The target is a bacterial DUF5615 domain-containing protein.

Target sequence: MQLLFDHNLSHCLMKTLADTYPSSNHLYLMKLDQVSDNIVWEIAKKQNYIIVTKDSDFNELLMIRGFPPKVIWIRSGNCSTKTIETLLRKNYEVIRSFAKDKSIGLLALC

Starting nanobody (VHH), numbered sequentially rather than by an antibody scheme: QVQLVESGGGLVQAGGSLRLSCAASGSISSIKEMGWYRQAPGKQRELVAAITSGGLTAYADSVKGRFTLSRDNAKNTVYLQMNSLKPEDTAVYYCNVRIRFDYWGQGTQVTVSS

Computed backbone of the complex, before any changes:
Amino acid sequence: MQLLFDHNLSHCLMKTLADTYPSSNHLYLMKLDQVSDNIVWEIAKKQNYIIVTKDSDFNELLMIRGFPPKVIWIRSGNCSTKTIETLLRKNYEVIRSFAKDKSIGLLALC
Amino acid sequence: QVQLVESGGGLVQAGGSLRLSCAASGSISSIKEMGWYRQAPGKQRELVAAITSGGLTAYADSVKGRFTLSRDNAKNTVYLQMNSLKPEDTAVYYCNVRIRFDYWGQGTQVTVSS
């Protein structure tokens, strides 16, 4: 499974999570941080990414279009990058099970 | 300071084809994305097709296989080739250009008669 970090998440997460999520990417590094969510959605679908975001905008796309791609929604509000890193490490098995589930497209993490 | 000139709309019978074009000019040195949206009466504006400066595309599911978006970077122009048109494709089609902000054309009517 591979994660795609939205621009409102630090691209340092790729480096600090490389041991746990080695195939992950970030919109800044793909030069997709200034394109529409429609383009981001299509790329995540075609390349089998799970979108990781703090915003609800991709949740709305998921409701309208269905998955793939799946969305991990971080509901921790105004938290540090270290807190987000810890949350993703702690929930690795939940995220792995979510990635394989054929009936669920949204995972909310607190 | 950004001008968009849309052309190519009109009336066509179901099964027919149209080609839309949109030429961008003015303060356009860093276009990130160009494309087309459409709005039928009583509906929200929806994506039809978009292309990034790097050539990545997105299409609405309802138009995949029938519509083709292409871009002429030298002319800052995007073209929408619309084939196998259906009555449900009837809408006002708006050119969209994303730089720092989204810029919108005035719209061109496409009407597909049965």
């Amino acid at each position: 499974m591979q994660l795609l970090f939205d621009h409102n998440l630090s691209h340092c997460l790729m480096k600090t999570l490389a041991d746990t999520y080695p195939s992950s990417n970030h919109l800044y590094l793909m030069k997709l941080d200034q394109v529409s969510d429609n383009i981001v959605w299509e790329i995540a679908k075609k390349q089998n990414y799970i979108i990781v975001t703090k915003d609800s905008d991709f949740n709305e796309l998921l409701m309208i279009r269905g998955f793939p791609p799946k969305v991990i929604w971080i509901r921790s509000g105004n938290c540090s990058t270290k807190t987000i890193e810890t949350l993703l490490r702690k929930n690795y098995e939940v995220i792995r099970s979510f990635a394989k589930d054929k009936s669920i497209g949204l995972l909310a993490l607190c | 300071q950004v001008q968009l000139v849309e052309s190519g709309g009109g009336l066509v019978q179901a099964g027919g084809s149209l080609r839309l074009s949109c030429a961008a000019s003015g303060s356009i040195s860093s276009i990130k994305e160009m494309g087309w949206y459409r709005q039928a009466p009583g509906k929200q504006r929806e994506l039809v097709a978009a292309i990034t400066s790097g050539g990545l595309t997105a299409y609405a599911d309802s138009v995949k296989g029938r519509f083709t978006l292409s871009r002429d970077n030298a002319k800052n122009t995007v073209y929408l080739q619309m084939n196998s048109l259906k009555p449900e494709d009837t809408a006002v089609y708006y050119c969209n250009v994303r730089i720092r902000f989204d810029y919108w054309g005035q719209g061109t009517q496409v009407t597909v008669s049965s």

All the structures and binding changes here are computed by a model that scores predicted interfaces, and none is measured.

A58N scores far below the starting nanobody, which serves as the baseline until a design beats it. The binder's Ala58, in CDR2, rests against Ile39 and Glu42 on a target helix. With Asn there, the model cannot settle on a reliable complex. A larger, polar side chain probably fits badly where a methyl group sits close to the helix.

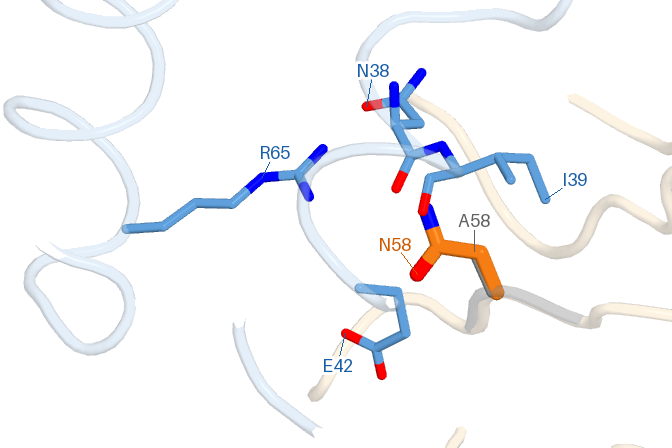
A58N laid onto the baseline pose, with the old side chain gray, the new one orange and target residues Asn38, Ile39, Glu42 and Arg65 blue. Here and below, any dashes link polar atoms that lie close in one sampled model; a bond that most other predictions lack is treated as absent in the text.

K32N leaves the modelled interaction essentially unchanged. The binder's Lys32, in CDR1, lies against Gln34 in a target loop, and Asn keeps that contact, so a positive charge seems unnecessary here. The baseline keeps Lys.

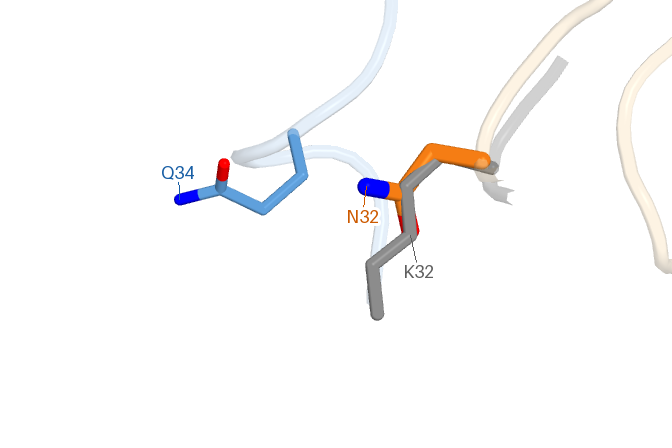
K32N beside the target's Gln34.

With K32T, the modelled interface deteriorates sharply. In place of the Lys contact with the target's Gln34, there is no dependable pose to inspect. Lost charge is an unlikely cause, since Asn is tolerated. The branching of Thr next to the backbone might disturb CDR1, but that is a guess.

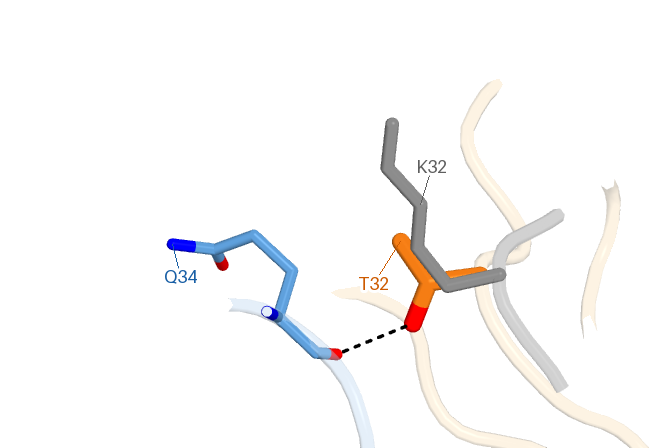
K32T with the target's Gln34.

K32E also scores far below the baseline, and the complex is again uncertain. This substitution reverses the charge beside the target's Gln34, but Gln is neutral, so that contact does not explain the drop. Position 32 is more selective than its single contact suggests.

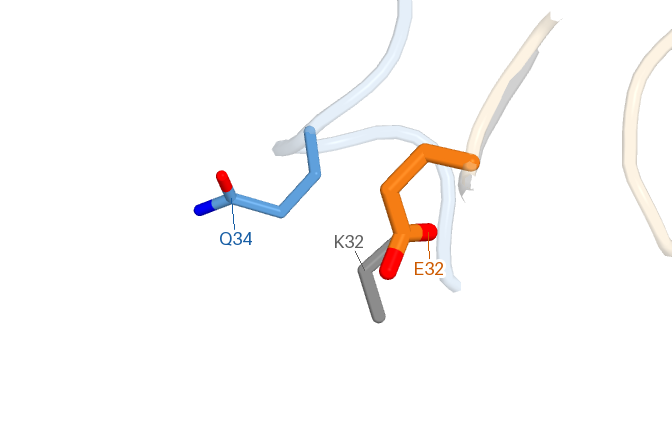
K32E next to the target's Gln34.

L56W/T57D makes the modelled interaction stronger. At CDR2 position 56, Leu touches only the target's Ile43. Trp spreads across Met30, Leu32, Ile43 and Gln47 and hydrogen bonds to the Met30 backbone, which suits a broad ring on a mostly nonpolar patch. Next door, Thr57 only grazes the target's Ile39 and Lys46, whereas Asp forms a salt bridge with Lys46.

Elsewhere, the binder's Glu33 gains contact with the target's Val35, and its Leu47 with Ile39. The binder's Lys64 loses both a salt bridge to Glu42 and an unfavorable approach to Lys45. This design cannot apportion the gain between the two substitutions, and both go into the new baseline.

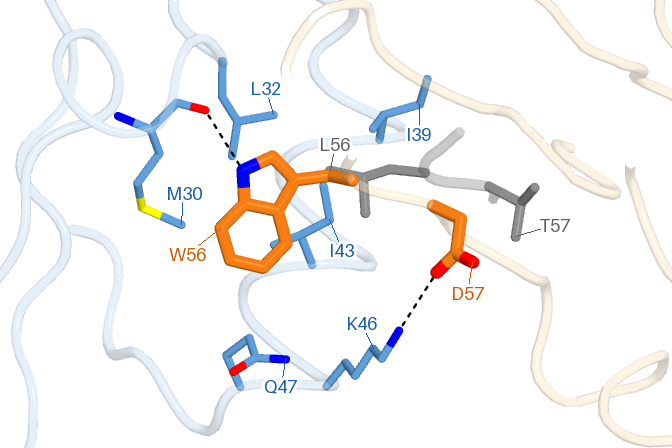
L56W/T57D among target residues Met30, Leu32, Ile39, Ile43, Lys46 and Gln47.

The modelled interaction gets much weaker with E33R. The binder's Glu33, in CDR1, hydrogen bonds to both the backbone and the side chain of the target's Ser36 while lying against Val35 and Ile39. Arg yields no trustworthy pose. A carboxylate can accept hydrogen bonds from a backbone NH and a hydroxyl, while the longer Arg side chain is a donor, so the swap probably breaks an anchor point.

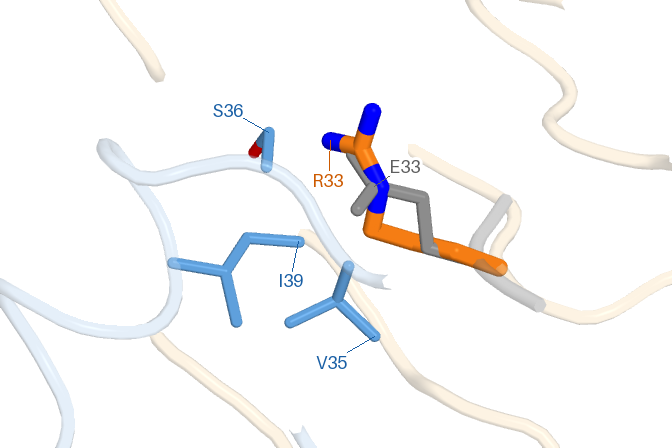
E33R laid onto the baseline pose, with target residues Val35, Ser36 and Ile39.

F101R scores about level with the baseline. Neither Phe nor Arg at this CDR3 position makes a lasting contact with the target, which is probably why such a big change in chemistry matters so little. Phe stays.

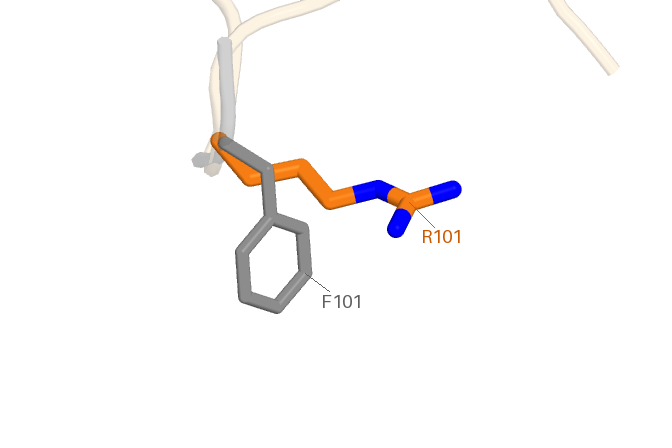
F101R, with no target residue close enough to be drawn.

Under E33D/A58G, the modelled interface deteriorates badly, and the binder can no longer be placed with confidence. Asp keeps the charge of Glu33 but is one carbon shorter, so it may fail to reach the target's Ser36. Gly removes the Ala58 methyl, which in this baseline lightly brushes the target's Ile39, Glu42 and Ile43, and it makes the backbone more flexible. Either substitution, or both, could be responsible.

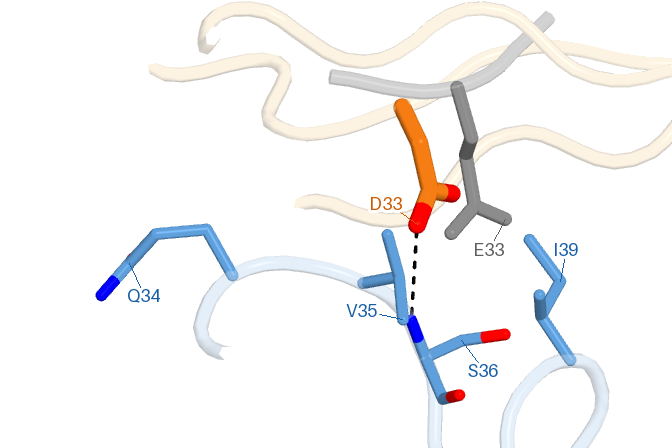
The E33D substitution with target residues Gln34, Val35, Ser36 and Ile39.

W56V scores below the baseline. Val reaches only the target's Ile43, giving up Met30, Leu32, Gln47 and the backbone hydrogen bond. The binder also loses the contacts of Lys32 with Gln34, Glu33 with Val35 and Leu47 with Ile39. Because Asp57 is still present, this shows that Trp56 contributes in its own right, probably by covering more surface than a small hydrophobic residue can.

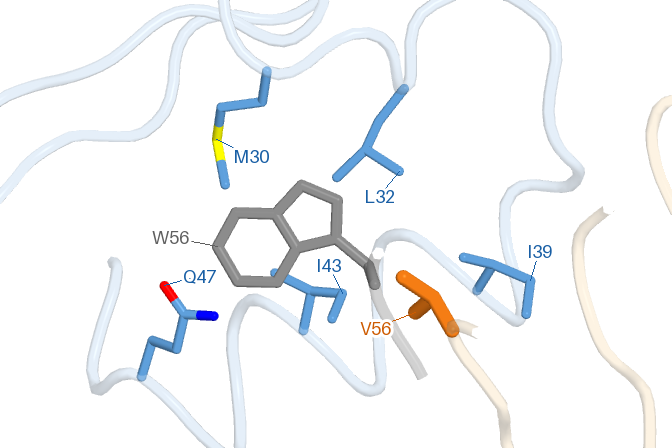
W56V with target residues Met30, Leu32, Ile39, Ile43 and Gln47.

W56Y weakens the modelled interaction too. Tyr still covers the target's Met30, Leu32 and Ile43, but it misses Gln47 and the hydrogen bond to the Met30 backbone. Being aromatic is apparently not enough, and the larger double ring of Trp seems the better match.

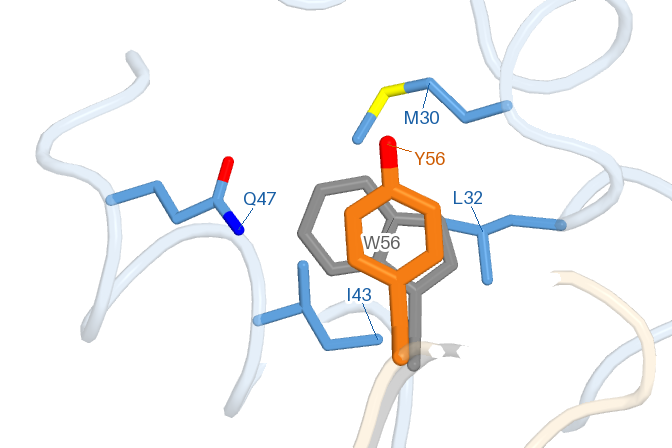
W56Y against target residues Met30, Leu32, Ile43 and Gln47.

With Y59R, the design scores below the baseline. Tyr and Arg at this CDR2 position both only skim the target's Glu42, and Arg forms no salt bridge with it. The direct contacts therefore explain little. One possibility is that added positive charge is unwelcome near the target's Lys46.

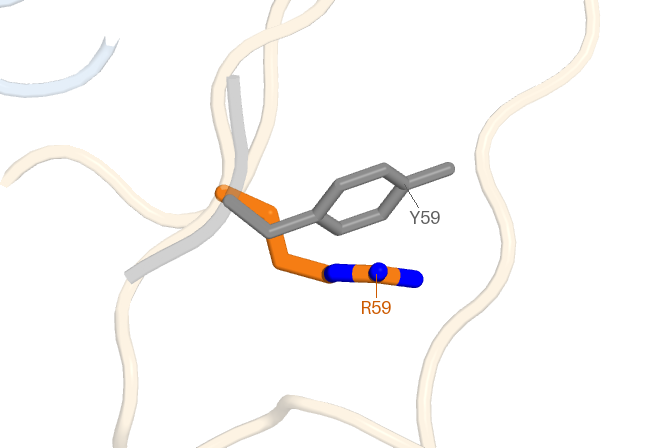
Y59R, where no target residue lies near enough to be shown.

W56L/D57I makes the modelled interaction far weaker. Leu keeps the target's Leu32 and Ile43 but loses Met30, Gln47 and the backbone hydrogen bond. Ile, having no charge, trades the Asp57 salt bridge for a glancing contact with the target's Lys46. The drop is larger than with Val or Tyr alone at position 56, which hints that the salt bridge matters, though the effect of Ile57 is not isolated.

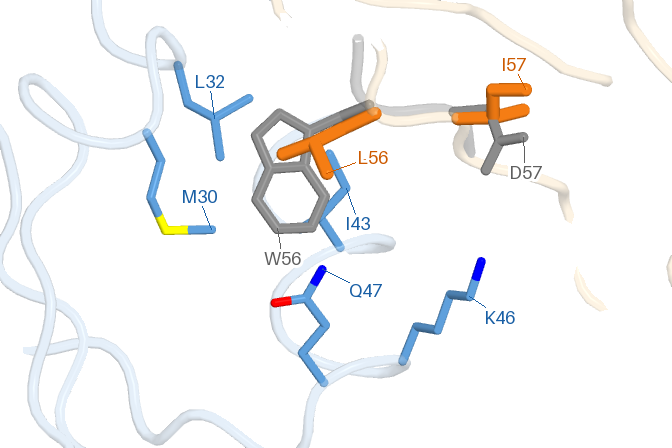
W56L/D57I with target residues Met30, Leu32, Ile43, Lys46 and Gln47.

Y59E improves the modelled interface. Where Tyr hardly meets the target's Glu42, Glu forms a salt bridge with Lys46, giving that lysine a second acidic partner alongside the binder's Asp57. The binder's Ala58 also settles against Ile43, while Glu33 loses contact with Val35 and Leu47 with Asn38. Since Arg at position 59 scores lower and Glu higher, charge complementarity is a likely explanation. Glu59 joins the baseline.

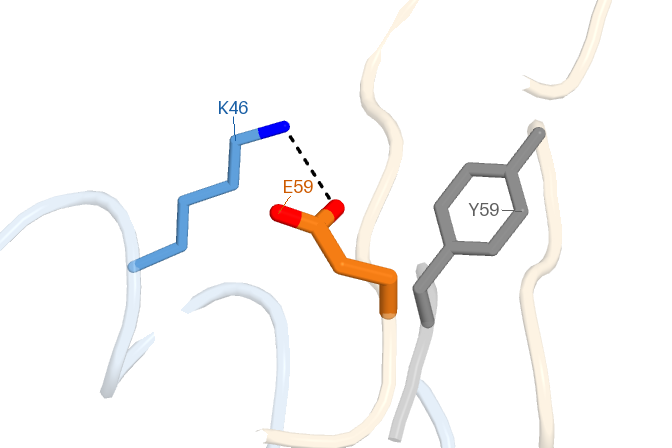
Y59E and the target's Lys46.

A58R drops far below the new baseline and gives no reliable complex. The binder's Ala58 now sits against the target's Glu42 and Ile43. Arg might look like a natural partner for Glu42, but a salt bridge needs room to form. As with Asn, the likeliest problem is too much side chain in a tight space.

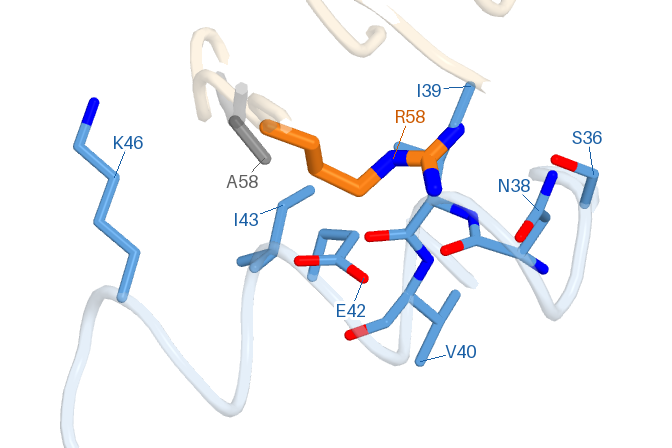
A58R laid onto the baseline pose, with target residues Ser36, Asn38, Ile39, Val40, Glu42, Ile43 and Lys46.

The modelled interaction gets weaker with S53K. The binder's Ser53, in CDR2, is just within reach of the target's Lys31, while Lys in its place holds no consistent contact. Repulsion between the two lysines is plausible, although the contacts do not show it directly.

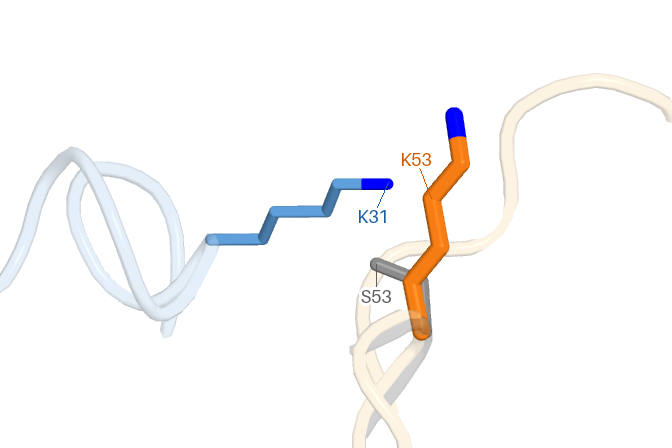
S53K near the target's Lys31.

I28T scores above the baseline. Neither Ile nor Thr at this CDR1 position has a stable contact with the target, so any effect is presumably indirect. The binder's Glu33 regains its contact with the target's Val35 and Leu47 regains Asn38, while Thr52 picks up Ile39. A smaller, more polar residue may let CDR1 settle differently, but the contacts do not reveal the mechanism. Thr28 is carried forward.

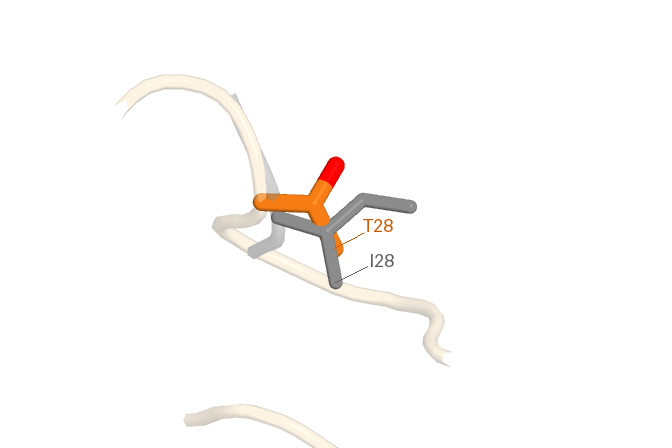
I28T, with no target residue within drawing distance.

W56Y, now on the baseline containing Thr28 and Glu59, makes the modelled interface deteriorate sharply. Trp covers the target's Met30, Leu32, Ile43 and Gln47, whereas Tyr keeps only Met30 and Ile43. Trp has no hydrogen bond to Met30 in this baseline and still comes out well ahead, which suggests that its advantage lies mainly in shape and coverage.

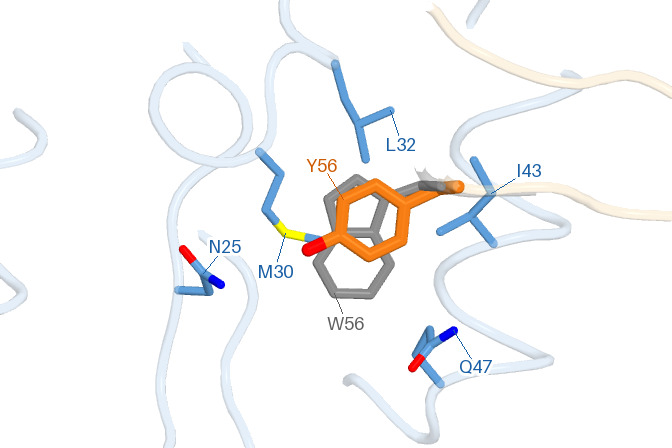
W56Y on the updated baseline, with target residues Asn25, Met30, Leu32, Ile43 and Gln47.

The best design overall is I28T/L56W/T57D/Y59E, which scores far above the starting nanobody and has a confidently predicted interface.

Its sequence: QVQLVESGGGLVQAGGSLRLSCAASGSTSSIKEMGWYRQAPGKQRELVAAITSGGWDAEADSVKGRFTLSRDNAKNTVYLQMNSLKPEDTAVYYCNVRIRFDYWGQGTQVTVSS

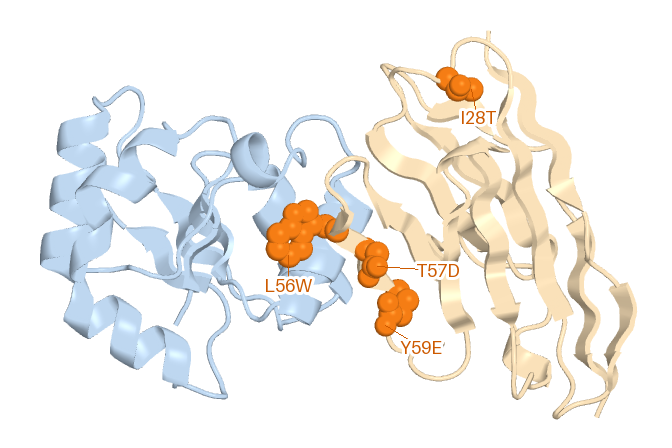
The whole final complex, with the target pale blue, the binder pale orange and the side chains that differ from the start as orange spheres.

For this target, the predictions favor a binder that covers the helix running from Asn38 to Gln47 and the loop just before it, largely with CDR2. Binder position 56 wants a broad hydrophobic side chain across the target's Met30, Leu32, Ile43 and Gln47, and Trp is the best of those tried. Positions 57 and 59 do well with acidic residues paired with the target's Lys46, the evidence being cleaner for Glu59. Between them, position 58 is best left as Ala, close against Glu42 and Ile43.

On the loop side, the predictions favor keeping the binder's Glu33 for its hydrogen bonds to Ser36, and Lys or Asn at position 32 against Gln34. Thr is preferred to Ile at position 28, apparently for indirect reasons.

Several other binder residues support the final model but are untested by substitution. Tyr37 hydrogen bonds to the target's Asn38, and Leu47, Ala50 and Thr52 surround Ile39. Arg98 lies along Val35 and Ser36 and hydrogen bonds to the Gln34 backbone. Asp61 forms a salt bridge with Lys45, though it also sits near the like-charged Glu42.

The predictions argue against smaller side chains at binder position 56, larger ones at 58, Thr or Glu at 32, and the positively charged residues tried at 33, 53 and 59.